The target is a DUF4255 domain-containing protein from Alphaproteobacteria.

Target sequence: MASLGAVHSMGESIIGHLRDAHQLQRQVEEGVPPEARILPDCAFRQLAGSDLAAEFTPNGNEVTLYLYRIGMDKLLRTAPDPRTPNISASRPLSLELHYLLTSWSTSAADEHTLMSWAMRELHMRPIFDRSRLLPPELWQMEETVQVTPSELKHEDMMRVWDALAPAYRLSVSYIARAVRVETVLQPAAGPVAATRFQIEELRSLASGAADDA

Starting minibinder sequence: SDYIEETRRIAAGIKDPQFRALTNRLAAYLQMARAEVNKGFRSQSDVQYALDLVREAVRIQARLVKEYGLSARDAEDVRQAVNDVLDEIEAGQ

This is the structural model for those sequences.
Amino acid sequence: MASLGAVHSMGESIIGHLRDAHQLQRQVEEGVPPEARILPDCAFRQLAGSDLAAEFTPNGNEVTLYLYRIGMDKLLRTAPDPRTPNISASRPLSLELHYLLTSWSTSAADEHTLMSWAMRELHMRPIFDRSRLLPPELWQMEETVQVTPSELKHEDMMRVWDALAPAYRLSVSYIARAVRVETVLQPAAGPVAATRFQIEELRSLASGAADDA
Amino acid sequence: SDYIEETRRIAAGIKDPQFRALTNRLAAYLQMARAEVNKGFRSQSDVQYALDLVREAVRIQARLVKEYGLSARDAEDVRQAVNDVLDEIEAGQ
Repeated sequence: MASLGAVHSMGESIIGHLRDAHQLQRQVEEGVPPEARILPDCAFRQLAGSDLAAEFTPNGNEVTLYLYRIGMDKLLRTAPDPRTPNISASRPLSLELHYLLTSWSTSAADEHTLMSWAMRELHMRPIFDRSRLLPPELWQMEETVQVTPSELKHEDMMRVWDALAPAYRLSVSYIARAVRVETVLQPAAGPVAATRFQIEELRSLASGAADDA
Repeated sequence: SDYIEETRRIAAGIKDPQFRALTNRLAAYLQMARAEVNKGFRSQSDVQYALDLVREAVRIQARLVKEYGLSARDAEDVRQAVNDVLDEIEAGQ
């Protein structure tokens, strides 16, 4: 199960993948004649809502990822481990993360090329396992997240953009599924302190029972 | 020495079937908690599961003393089994 940082971490992992893939392809293209090179320079960034509360004018080309909706994953039910007794209520939250992937450029050719390229990259490697999830310590070894385009109608896309300050830009909607967040109830004293209190309580009860013998 | 195994040996010498069954159940709960420690704790819910198993074992211990007359010597061996597992949980935390 992923930590509370998993929602932000998922977006950083998508952006990190695109940044690394872009850097690698630019290095490969250094060995190709300049007239055959196709991938423009680009920066990559996950945006907060505040970045899009005013005009957004990047310096040069940029591909951005904006988390615009968090949903519950209806298809994923928590199956208890059959070896676990009915210990109440530590079920993870299972989330779907909805993103806008947007290319920003003053060149139509660059804007379209960067979008097409980014879509191809995500298509070729849609599964994020722990080797691709950043930072990996926020994620369990077995966790995977699937990142796929969503079937967002253009009208619904325009409604998302209507809530933002910048004018519409070429965008594709993506869903990351399923991001699981731990829901273990936390005592007021934090988990390590609460665990130590329970251990000392149980030692005391065991000693009391032995003394009564 | 392994006080969970000692608890099983205590159970094997008990003639009353309910007394024997409860003593074996206590040992089983402690062994299950130890097995959780040996897997390695992946989250706080794994830690809490191990603690809940020990809590059930301690409830049985009190019942064995109060209702079945577990001897002081055998009760000390059971207490040591409980404490050994609690030490293991604390170290694995």

All structures and binding outcomes described here are computational predictions, not experimental measurements.

## Positions 58 and 89

Mutating binder valine 58 and isoleucine 89 to leucine gives a predicted loss. Val58, in helix 3, rests against target Leu205 and Ala206, while Ile89, in helix 4, only grazes target Ile199. The mutant cannot be placed reliably on the target. Leucine may crowd position 58, but either mutation could be responsible.

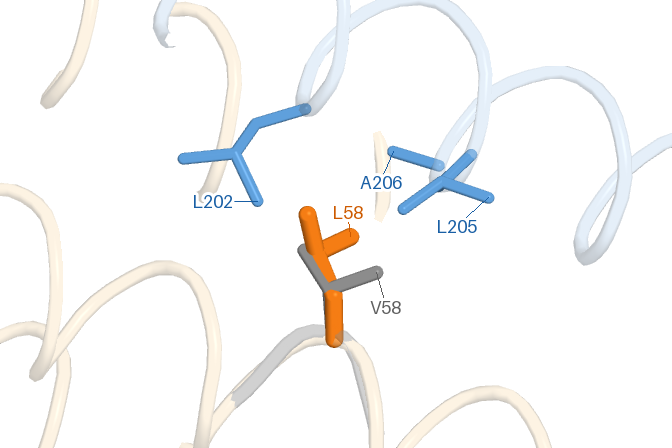
Valine 58 (gray) to leucine (orange), overlaid on the earlier pose beside target Leu202, Leu205 and Ala206 (blue). Only one of the repeated predictions is pictured each time, with dashes for its possible hydrogen bonds; only those that persist from model to model count as bonds in the text.

## Position 54

Valine 54 to alanine, in helix 3, is expected to reduce affinity. Val54 packs against target Leu202, and the mutant has no dependable binding mode, perhaps because alanine is too short to maintain this hydrophobic contact.

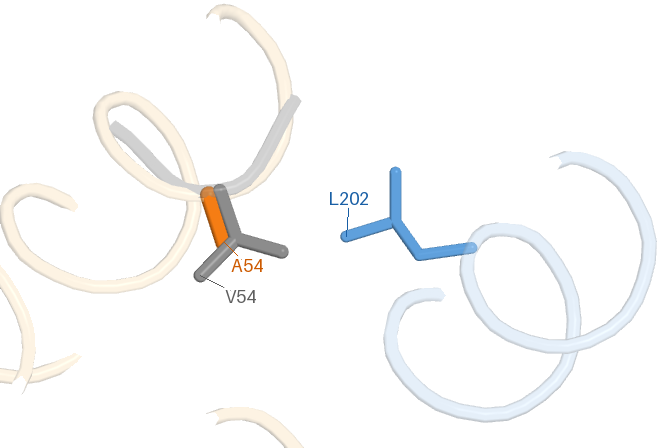
Valine 54 to alanine, overlaid on the earlier pose beside target Leu202.

## Positions 55 and 65

With arginine 55 to lysine and valine 65 to glutamate, both in helix 3, predicted binding is reduced. Arg55 forms a salt bridge with target Glu201 and lies against Leu202, while Val65 meets target Asp212 and Ala213. The mutant's placement is uncertain. Lysine's shorter reach could contribute, as could repulsion between the new glutamate and Asp212.

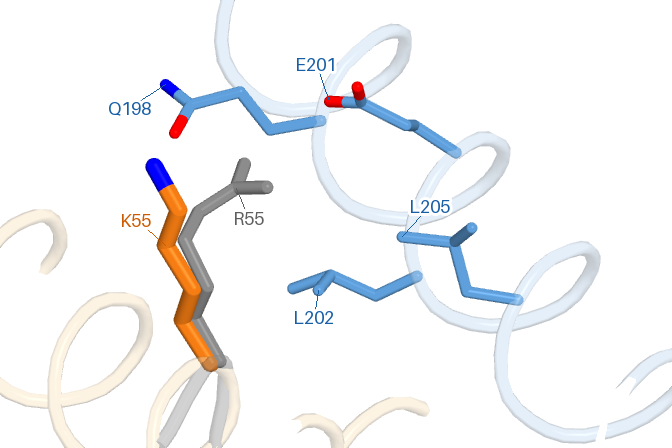
Arginine 55 to lysine, overlaid on the earlier pose beside target Gln198, Glu201, Leu202 and Leu205.

## Positions 86 and 90

In helix 4, leucine 86 to methionine with glutamate 90 to tyrosine is predicted to be damaging. Leu86 sits among target Ile199, Leu202 and Arg203, and Glu90 touches Ile199 and pairs with Arg203. No reliable complex emerges. Tyrosine cannot keep the salt bridge and flexible methionine may pack less well, but their effects are not separated.

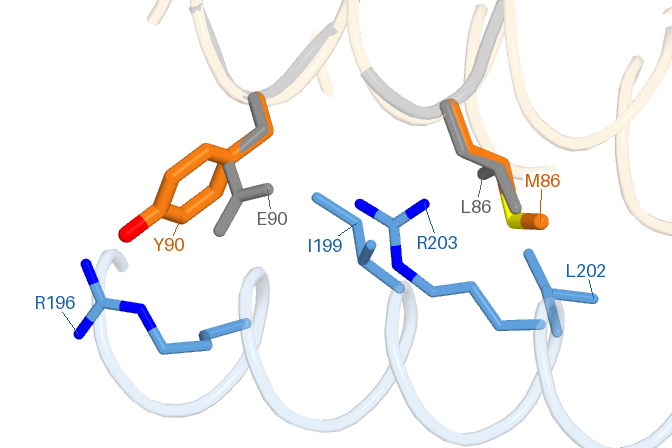
Leucine 86 to methionine and glutamate 90 to tyrosine, overlaid on the earlier pose beside target Arg196, Ile199, Leu202 and Arg203.

## Position 82

Valine 82 to isoleucine, in helix 4, leaves predicted binding essentially unchanged. Both side chains contact target Ala206, so the extra carbon seems to fit without adding anything. Valine is retained.

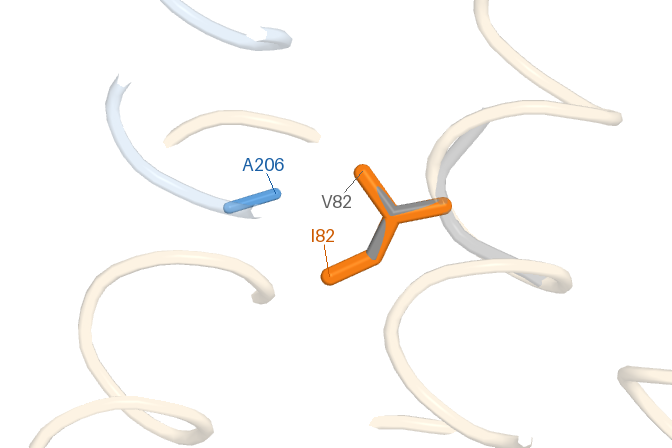
Valine 82 to isoleucine, superimposed beside target Ala206.

## Position 42

The loop mutation arginine 42 to threonine is predicted to be tolerated but is not carried forward. Arg42 has no persistent partner and threonine only brushes target Ser131, so little appears to be gained or lost.

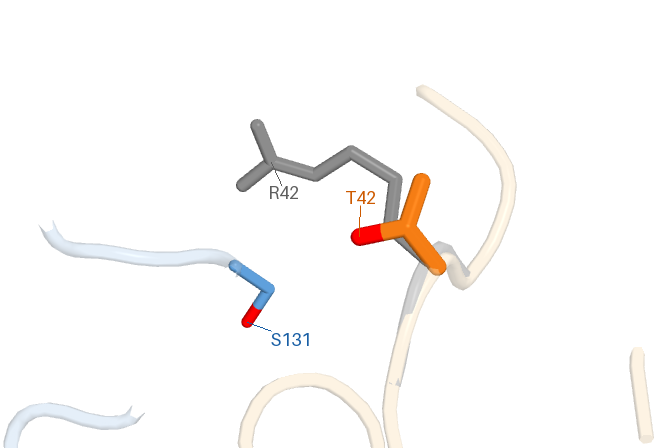
Arginine 42 to threonine, superimposed beside target Ser131.

## Positions 52 and 71

Aspartate 52 to asparagine with serine 71 to proline produces a large predicted gain. In helix 3, Asp52 has no stable target contact, whereas Asn52 packs against target Met124 and hydrogen bonds to its backbone. In a loop, Pro71 gives up serine's marginal contact with target Ala213. Elsewhere, binder Glu36 gains a salt bridge with target Arg132 and binder Ser45 a hydrogen bond to target Arg125, although binder Arg42 now approaches the like-charged Arg132.

Unlike a carboxylate, an amide can donate hydrogen bonds and is less costly to bury, which may suit Met124. Proline may also help by stiffening the loop, so neither mutation can be credited alone. Both enter the best design so far.

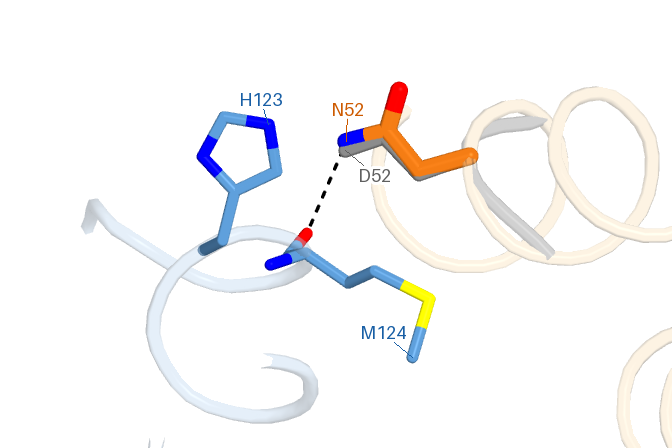
Aspartate 52 to asparagine, superimposed beside target His123 and Met124.

## Position 53

Predicted binding is reduced by leucine 53 to alanine, in helix 3. Leucine lies against target Met124, which alanine scarcely reaches. Binder Tyr29 picks up contact with Met124, but binder Met32 loses target Gln25. The larger hydrophobic side chain probably covers the methionine better.

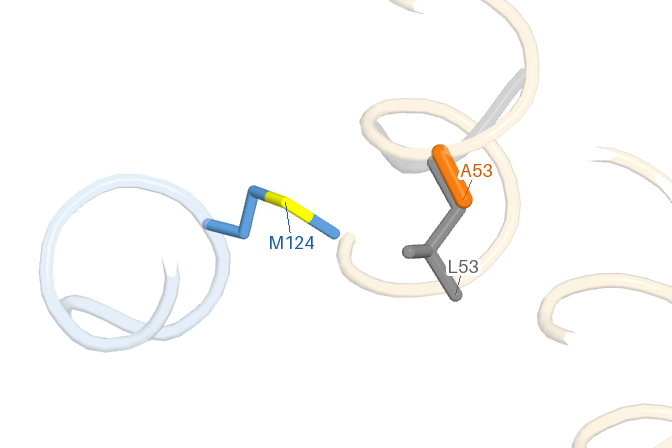
Leucine 53 to alanine beside target Met124.

## Position 56

Glutamate 56 to lysine, in helix 3, is expected to reduce affinity sharply. Glu56 only skims target Met124, whereas Lys56 forms a salt bridge with target Asp20, and the binder shifts. Contacts appear with target Arg19 and Leu134, among others, but binder Gln31 loses target Val28 and binder Met32 loses target Leu24 and Gln25. The new charge pair may draw the binder into a poorer fit.

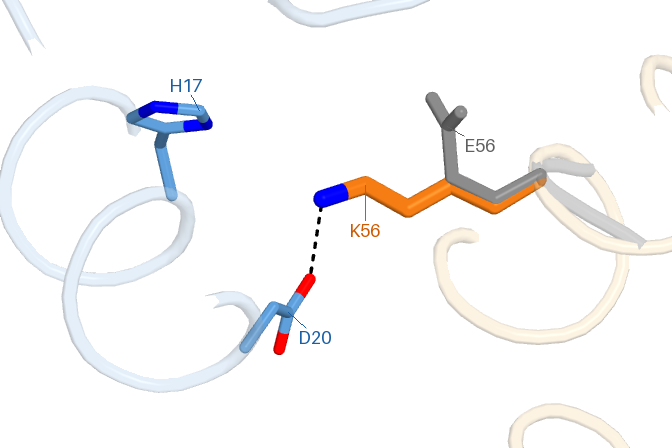
Glutamate 56 to lysine, superimposed beside target His17 and Asp20.

## Position 79

Arginine 79 to methionine, in helix 4, is predicted to be neutral and is not kept. Both residues lie along target Ala206, Ser207 and Ala210, suggesting that this contact does not depend on charge.

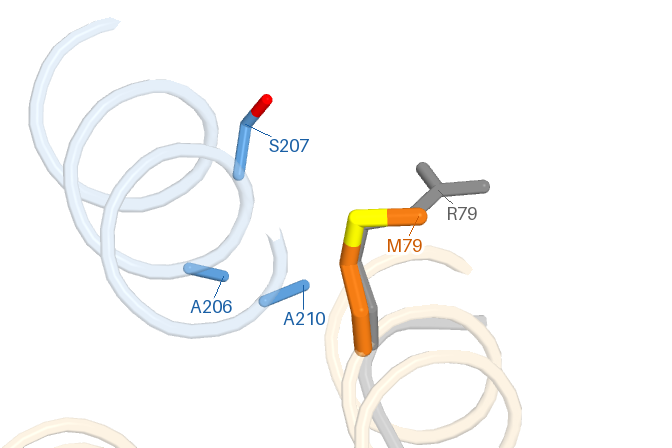
Arginine 79 to methionine beside target Ala206, Ser207 and Ala210.

## Position 83

With asparagine 83 to aspartate, in helix 4, predicted binding is about the same. A glancing contact with target Arg203 becomes a salt bridge, which may add little because binder Asp87 and Glu90 already pair with that arginine. Asparagine stays.

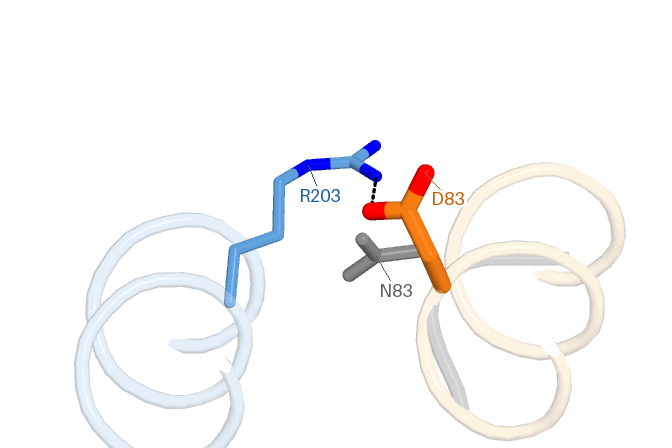
Asparagine 83 to aspartate beside target Arg203.

## Position 46

Aspartate 46 to lysine, in helix 3, causes a large predicted loss. Asp46 forms salt bridges with target Arg125 and Arg132, and the mutant has no trustworthy pose. Reversing the charge probably turns attraction into repulsion.

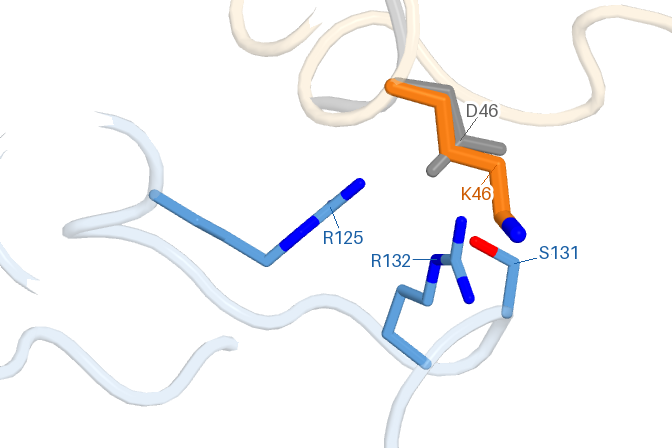
Aspartate 46 to lysine, overlaid on the earlier pose beside target Arg125, Ser131 and Arg132.

## Position 25

Arginine 25 to glutamine, in helix 2, is expected to enhance affinity. Arg25 contacts target Ile38 but lies near the positive charge of target Arg120. Glutamine keeps the Ile38 contact and hydrogen bonds to the target's own Gln25, while binder Tyr29 and Glu56 settle against target Met124. Relief of repulsion and the new bond plausibly both help, and this mutant becomes the best design so far.

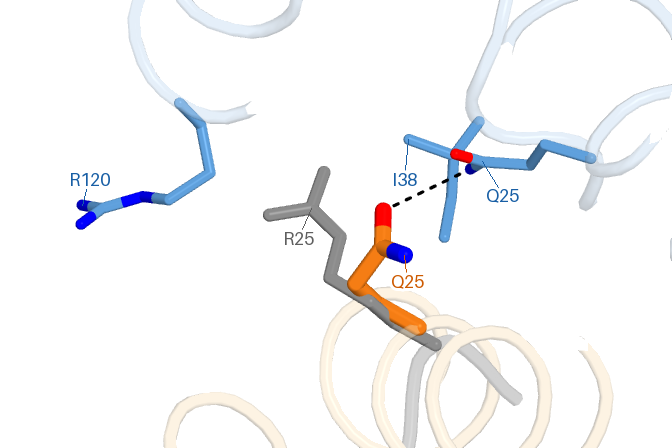
Arginine 25 to glutamine beside target Gln25, Ile38 and Arg120.

## Positions 31 and 75

Together, glutamine 31 to methionine in helix 2 and alanine 75 to tyrosine in helix 4 are predicted to be damaging. Position 31 keeps its contact with target Val28. Ala75 hardly reaches the target, whereas Tyr75 meets target Ala210 and hydrogen bonds to the backbone of Ala206 and Ser207. Other contacts also form, but hydrogen bonds are lost from binder Arg8 to target Val28 and from binder Ser45 to target Arg125 and Ile127. These losses may outweigh the gains, though neither mutation is tested alone.

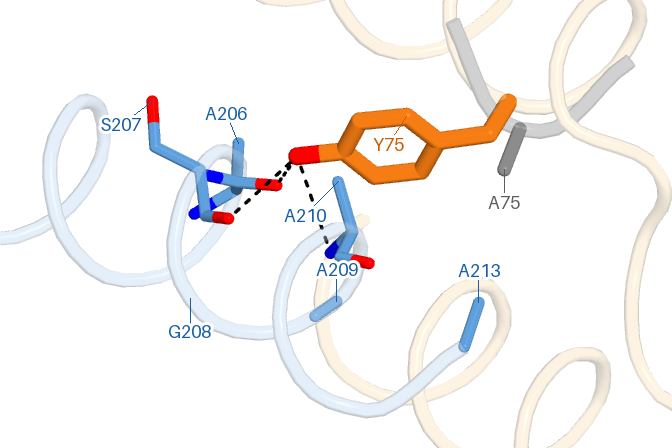
Alanine 75 to tyrosine beside target Ala206, Ser207, Ala210 and Ala213.

## Position 51

Leucine 51 to tyrosine, in helix 3, brings a predicted loss. Leu51 packs against target Thr195 and Gln198. Tyrosine trades Gln198 for Ile199, which binder Leu86 no longer contacts. The ring may disturb neighboring packing, and a new hydrogen bond from binder Asp46 to target Ser131 apparently does not compensate.

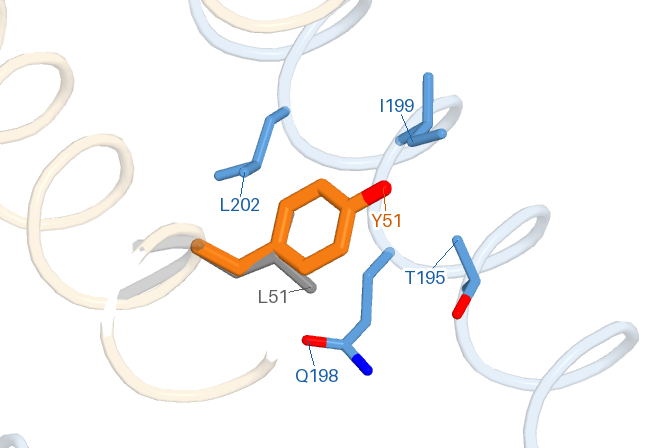
Leucine 51 to tyrosine beside target Thr195, Gln198, Ile199 and Leu202.

## The final design

The best design overall combines arginine 25 to glutamine, aspartate 52 to asparagine and serine 71 to proline. Its modelled interface is confident, and predicted binding is greatly improved over the start.

Final sequence: SDYIEETRRIAAGIKDPQFRALTNQLAAYLQMARAEVNKGFRSQSDVQYALNLVREAVRIQARLVKEYGLPARDAEDVRQAVNDVLDEIEAGQ

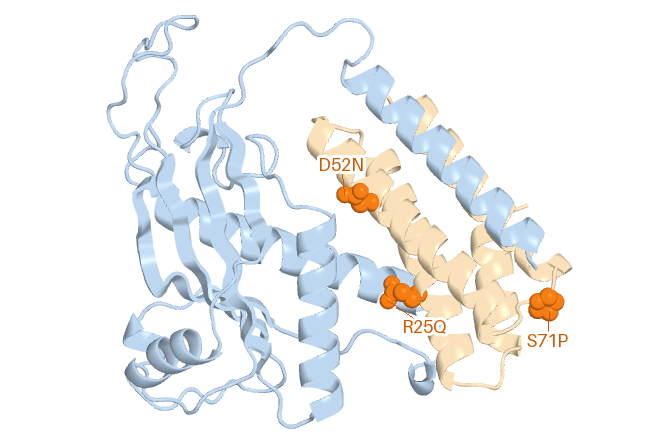
The final complex, with the target pale blue, the binder pale orange and the mutated side chains as orange spheres.

## What the target wants

Along the target helix from Thr195 to Ala206, the predictions favor aliphatic side chains of the original size at binder Leu51 and Val54. Paired mutants suggest, less firmly, keeping binder Arg55, Val58, Val65, Leu86, Ile89 and Glu90, while positions 79, 82 and 83 tolerate the substitutions tried.

Around target Met124, they favor a sizeable hydrophobic residue at binder position 53 and a neutral amide at 52, the latter tested only with Pro71. Target Arg125 and Arg132 suit an acid at binder position 46, and the neighborhood of target Arg120 suits glutamine over arginine at 25.

The predictions argue against lysine at 46 or 56, truncation to alanine at 53 or 54, and tyrosine at 51. A new salt bridge or hydrogen bond is not in itself a predicted gain, particularly when established contacts are lost with it.